User: My target is a glycosyl transferase family 1 domain-containing protein from Mycobacteriales, possibly just one domain.
Target sequence: MHAVALGRLGVRKGSYDLIDAVAALDETVRNRLLATLAGDGDVDQVRAAVAEAGLGATIDVVGWLDPMARDELLCRANIFVWPSRNEGLPMALLEAMANGLAPVTTTAGSIGEVVTDGVNGLLVGPAHADQLAHALGALVTDENLRARLGGVARERAGEFGLDRWYQQLTRLWASLAGDPHPSRR
Starting minibinder: MSELEKVVEEFKKMNKEELEEQLEITVMELLYFMDPDYGKTDGMSVKEKVAQSSFFIDQIEELLKLLKEKQ

Structure prediction before any mutation:
């Protein structure tokens, strides 16, 4: 199973809570999980914490990804993790839902606009690594649960027009990757 | 006239170099808008987030089209 966490790395976005959650998984569950953490911020510090916990075989800290690399990651992933300690509804969650990823997010109020616990994602308390571990373990081991939550997340996204929006966004990033204009010199 | 149409009419007045600069600006605006860490979208509903990002996407698509026409 491939879980992705997209956003600035650090305490506020729950990077260390995710490390603690993965560490708390049974070894047989953890062996079935690859978690990619992508973002700027405390990249070196978070990578060091992964190594300190002995989790380098499970958690890959890749730093900031350009839009094409982010899209490729979202297309391969099965689980979207947003363990933020802050309120917010990230654009990355909307992208993940459009891709049919099963979300694991905190209970932040604005996330409730798009995620209903047990219906189209799993909600956990901020800074509750034990709850995050339980949710991740459930999604890693129960394919039917994971597929149902991801499928309903995609249906919810469709209600907001996110399917067309995501198609436009990904087509745009592909166009810019092939753009002959060297605007970034 | 829609907001997009108004902006596209301004793009049509630009030369190739101005279009290239505008493209870079608008791409950076979209990248910044999509970045969840800066809080720019915190008060926006899902529909507002989609509408604003779609507006940037549509502008970039029009800029690419105009630049292609000048080749």
């Amino acid at each position: 199973m491939h879980a992705v966490a997209l956003g600035r790395l650090g305490v506020r976005k729950g990077s260390y809570d995710l490390i603690d959650a993965v560490a708390a998984l049974d070894e047989t569950v953890r062996n079935r999980l690859l978690a990619t953490l992508a973002g700027d911020g405390d990249v070196d510090q978070v990578r060091a914490a992964v190594a300190e916990a002995g989790l380098g075989a499970t958690i890959d800290v890749v730093g900031w990804l350009d839009p094409m690399a982010r899209d490729e990651l979202l297309c391969r992933a099965n689980i979207f993790v947003w363990p933020s300690r802050n309120e917010g509804l990230p654009m990355a969650l909307l992208e993940a839902m459009a891709n049919g990823l099963a979300p694991v997010t905190t209970t932040a109020g604005s996330i409730g606009e798009v995620v209903t616990d047990g219906v189209n994602g799993l909600l956990v308390g901020p800074a509750h690594a034990d709850q995050l571990a339980h949710a991740l373990g459930a999604l890693v081991t129960d394919e039917n649960l994971r597929a149902r939550l991801g499928g309903v997340a995609r249906e919810r996204a469709g209600e907001f027009g996110l399917d067309r929006w995501y198609q436009q966004l990904t087509r745009l990033w592909a166009s810019l990757a092939g753009d002959p204009h060297p605007s970034r010199r | 006239m829609s907001e997009l149409e108004k902006v596209v009419e301004e793009f049509k007045k630009m030369n190739k170099e101005e279009l290239e600069e505008q493209l870079e600006i608008t791409v950076m605006e979209l990248l910044y808008f999509m970045d969840p860490d800066y809080g720019k979208t915190d008060g926006m509903s899902v529909k507002e987030k989609v509408a604003q990002s779609s507006f940037f996407i549509d502008q970039i698509e029009e800029l690419l089209k105009l630049l292609k026409e000048k080749q």
How does the binder sit?

Model: Its second and third helices cover a largely hydrophobic patch that includes target M91, W165, L172 and L176, while the loop between them reaches target R8. All structures and outcomes here are computed, with no experimental check. Each design is compared with the reference, the best so far.

User: I'm planning E to L at position 24 and K to R at position 47. E24 touches target S183; K47 has no steady partner. What happens to binding?

Model: Predicted binding stays put, and so does the reference. L24 loses its contact and R47 meets target F160, with no net gain.

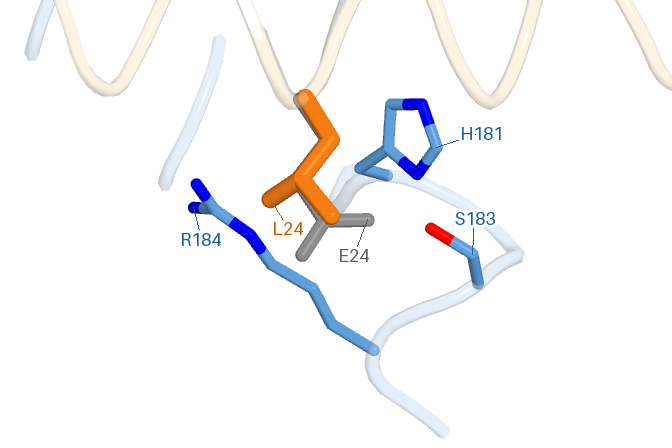
E to L at position 24 near target S183, with old side chains gray, new ones orange and target residues blue. In every panel, a dashed line is a polar contact in that particular model; a bond that most other predictions lack is treated as absent in the text.

User: Any benefit from E to D at position 20 with E to W at position 24? Both glutamates reach target S183, E20 only faintly.

Model: No predicted benefit, no harm, so neither is kept. D20 meets target H181, and W24 merely grazes that end of the target, which seems to contribute little.

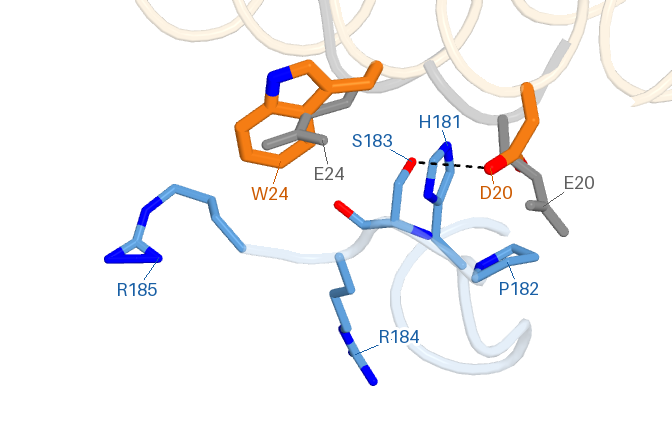
E to D at position 20 and E to W at position 24, near target H181 and S183.

User: Should E to A at position 9 with Q to S at position 71 bind worse? Neither original holds a steady contact.

Model: No, predicted binding is about the same, and the reference stands. A9 stays clear and S71 only brushes target R184.

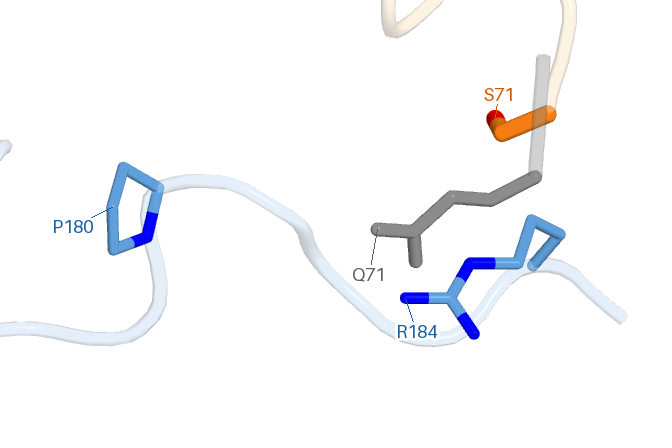
Q to S at position 71, near target P180 and R184.

User: What happens with D to L at position 37 and V to M at position 50? D37 hydrogen-bonds to the backbone of target R8; V50 rests on target W165.

Model: Predicted binding drops sharply, so both are discarded. No reliable pose emerges. Losing a polar anchor or crowding the tryptophan could each be responsible.

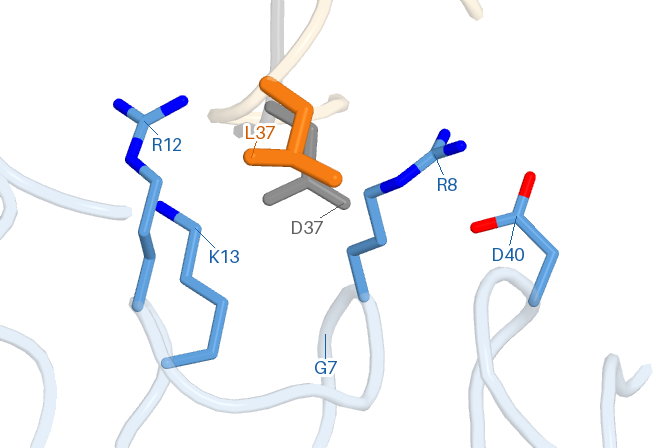
D to L at position 37, near target R8, K13 and D40.

User: Any benefit from E to D at position 24 with K to A at position 49? E24 touches target S183; K49 lies against target L89 and M91, hydrogen-bonding to the former's backbone.

Model: Yes, a predicted benefit, making this the reference. D24 has no steady contact, and A49 still touches target M91. Binder T41 takes over the backbone hydrogen bond, while binder D37 swaps its own for a salt bridge with target R8. Removing the long lysine may let the loop settle, though neither mutation is tested alone.

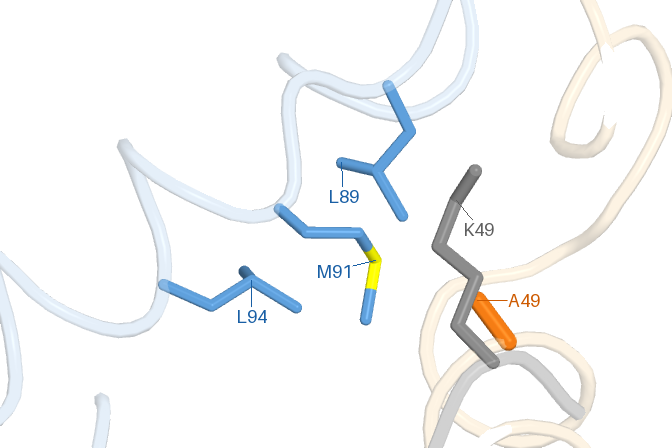
K to A at position 49, near target L89, M91 and L94.

User: Should P to A at position 36 with D to N at position 58 bind worse? P36 leans on target W82; D58 hydrogen-bonds to target Q168.

Model: No, it should bind better, and becomes the reference. N58 keeps the hydrogen bond without the charge, and A36 skims target L89 and M91. Binder T41 now also nestles against target L89, perhaps because the loop is freer without proline.

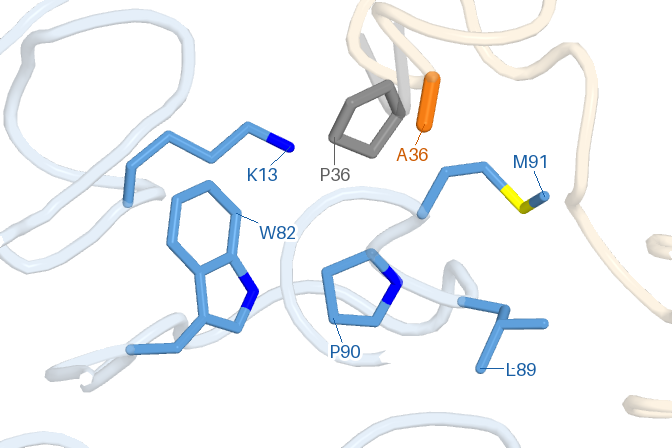
P to A at position 36, near target W82, L89 and M91.

User: I'm planning T to D at position 26 and S to A at position 53. T26 has no steady partner; S53 hydrogen-bonds to target W165. What happens?

Model: Predicted binding decreases greatly; neither stays. A53 touches the tryptophan but cannot replace the hydroxyl's bond. That may be the cost, although D26, still without a partner, could also destabilize its helix.

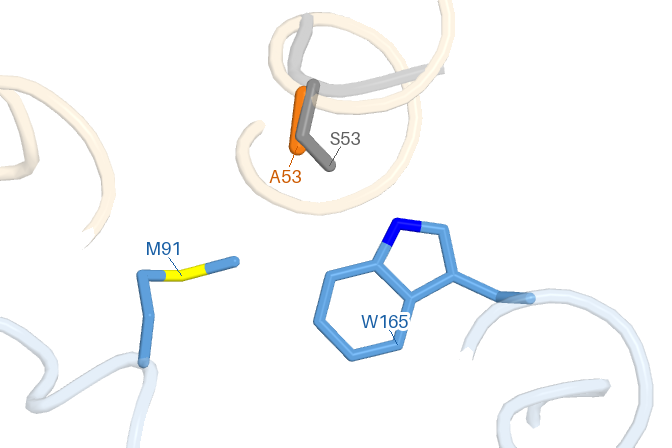
S to A at position 53, near target M91 and W165.

User: Any benefit from Y to Q at position 38 with V to R at position 46? Y38 grazes target R8 and D40; V46 sits among target L89, L94, E113, V114 and F160.

Model: None. It's a large predicted liability, and is dropped. The binder shifts, and neither new residue holds a contact. A long, charged arginine probably cannot occupy the valine's mostly hydrophobic pocket.

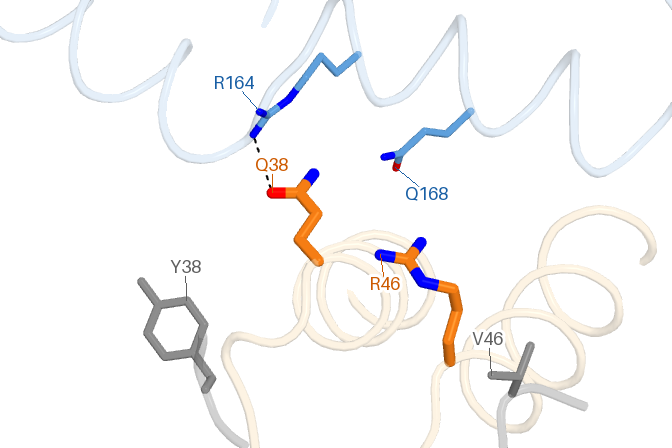
V to R at position 46 and Y to Q at position 38, in superimposed designs with target R164 and Q168.

User: Should Y to N at position 38 with V to I at position 50 bind worse? Y38 skims target R8 and D40; V50 rests on target W165.

Model: No, it should roughly match the reference, which stands. I50 adds target F160 and L162, while N38 has no steady contact. The tyrosine looks dispensable, which points to R46 as the previous design's problem.

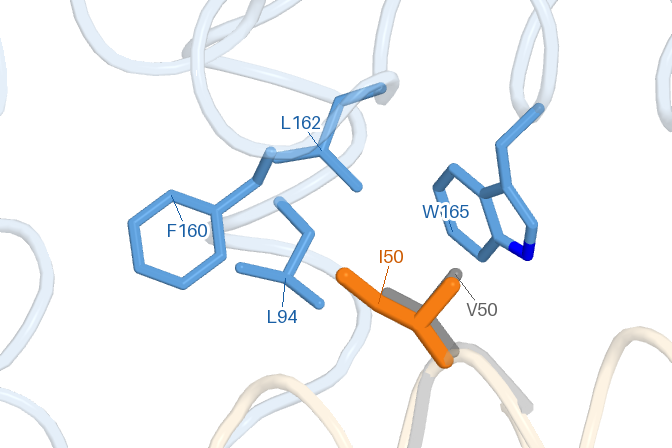
V to I at position 50, near target F160, L162 and W165.

User: What happens with S to D at position 45 and A to V at position 49? S45 brushes target L89, S110 and E113; A49 touches target M91.

Model: Predicted binding decreases, so neither is kept. D45 brings negative charge near target E113. V49 reaches more of the target, but binder T41 stops resting against target L89. Repulsion and crowding are both plausible.

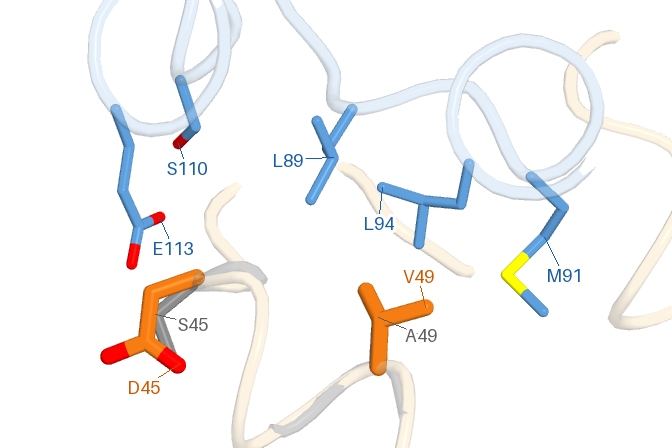
A to V at position 49 and S to D at position 45, near target L89, M91 and E113.

User: Any benefit from D to Y at position 37 with V to E at position 46? D37 touches target R8 and pairs with target K13; V46 fills the pocket beside target E113.

Model: None. Predicted binding is far worse, and both go. The binder finds no dependable placement. Y37 cannot form the salt bridge, and E46 would bury charge beside another glutamate; either might suffice.

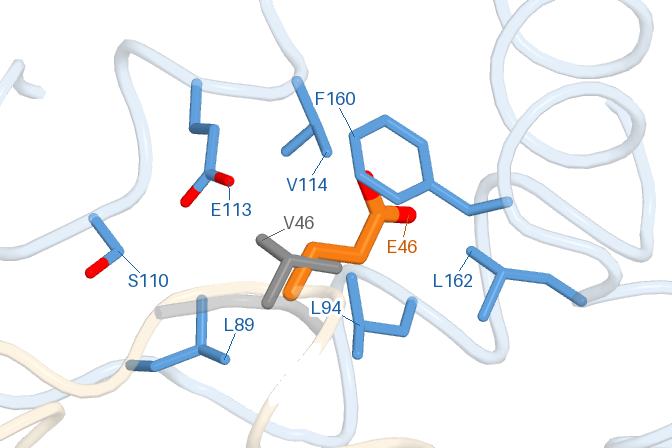
V to E at position 46, overlaid on the reference pose near target L94, E113 and F160.

User: Should D to F at position 35 with S to E at position 53 bind worse? D35 lies near the like-charged target D40; S53 hydrogen-bonds to target W165.

Model: Yes, it should be far worse, so the reference stands. No convincing pose appears. Glutamate may be too large and charged for the serine's place, though F35 could share the blame.

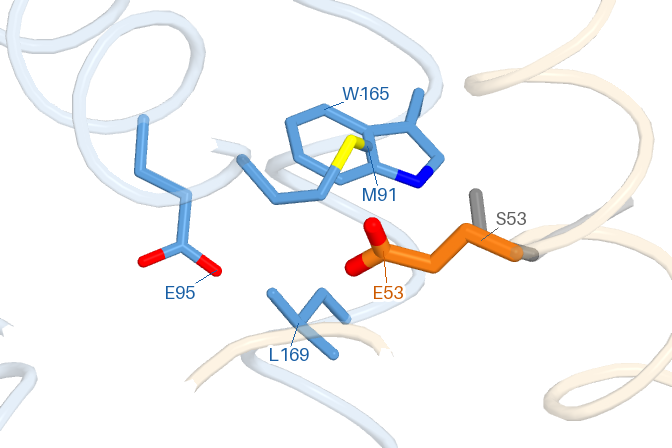
S to E at position 53, near target M91, E95 and W165.

User: I'm planning S to T at position 54 and I to A at position 60. S54 grazes target W165; I60 contacts target L172 and L176. What happens?

Model: Predicted binding increases, giving a new reference. T54 brushes target W165 and Q168. A60 keeps only target L172, while binder L23 gains target L176. Less bulk may let the helices settle closer, but the mutations' effects cannot be separated.

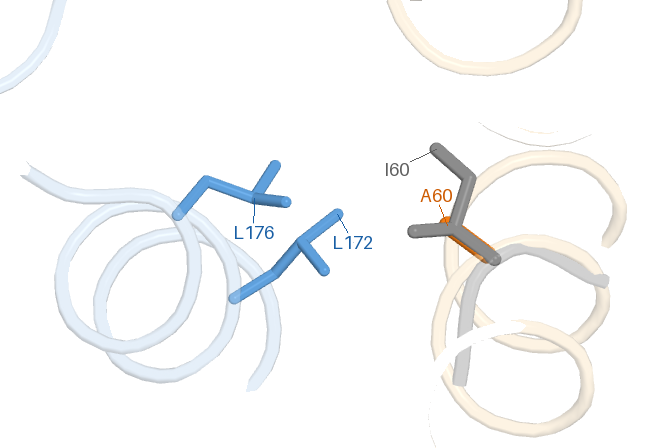
I to A at position 60, near target L172 and L176.

User: Any benefit from L to Y at position 23 with M to T at position 44? L23 rests on target L176; M44's backbone hydrogen-bonds to target S110.

Model: None. It's a major predicted liability, and is set aside. Both contacts survive, but binder T41 loses its hold on target L89 and M91. The branched threonine may distort the loop, or the tyrosine may displace the binder.

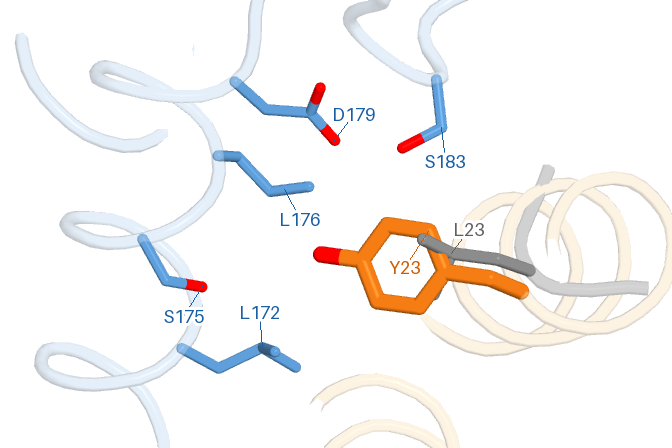
L to Y at position 23, near target L172 and L176.

User: Should L to F at position 23 with L to I at position 64 bind worse? Both leucines contact target L176.

Model: Yes, predicted binding is worse, so the leucines stay. F23 keeps that contact and adds target H181, but I64 loses it, only skimming target L172 and S175. Leucine's shape seems to suit this surface better.

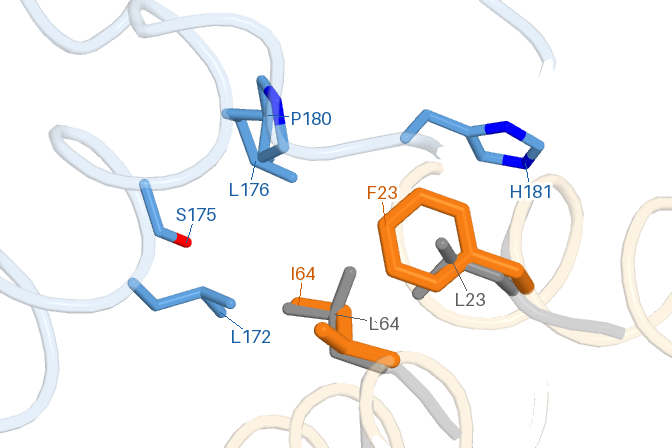
L to I at position 64 and L to F at position 23, near target L172, L176 and H181.

User: What happens with A to F at position 49 and V to W at position 50? A49 touches target M91; V50 touches target W165.

Model: Predicted binding falls steeply, and neither is kept. Both rings reach target W165, but binder F33, M34 and T41 lose contacts. The bulk probably wedges the surfaces apart.

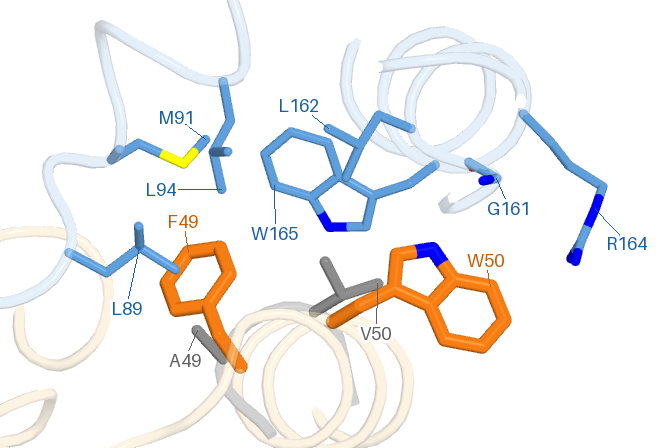
A to F at position 49 and V to W at position 50, near target M91 and W165.

User: Which design is best overall, and what does this target want?

Model: The best carries D24, A36, A49, T54, N58 and A60. It is predicted to bind far better than the start, with a confidently modelled interface.
Final sequence: MSELEKVVEEFKKMNKEELEEQLDITVMELLYFMDADYGKTDGMSVKEAVAQSTFFINQAEELLKLLKEKQ

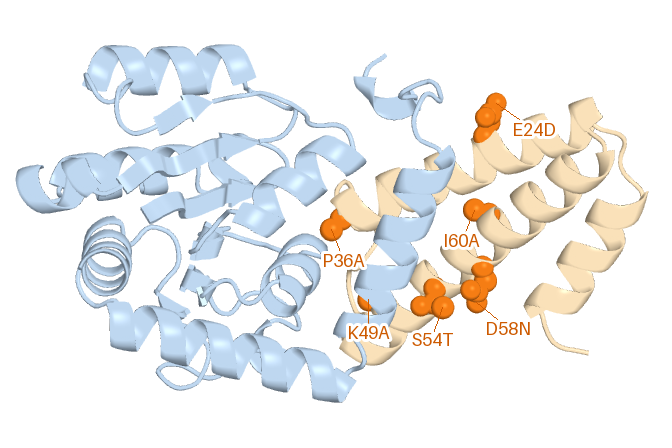
The final complex, with target pale blue, binder pale orange and mutated side chains as orange spheres.

Since mutations come in pairs, individual preferences are inferred. The predictions favor a compact hydrophobic core: binder V46 in the pocket by target L94 and F160, valine or isoleucine at binder position 50 against target W165, and alanine at binder positions 49 and 60. Binder L23, V27 and L64 cover target L176, while binder L30, L31, F33, M34 and I57 complete the nonpolar face.

They also favor short polar partners: binder S53 for target W165, binder N58 for target Q168, binder T41 for the backbone of target L89, and binder D37 near target R8. On the binder, they argue against charge at positions 45, 46 and 53, aromatic bulk at 23, 49 and 50, and a hydrophobic residue at 37.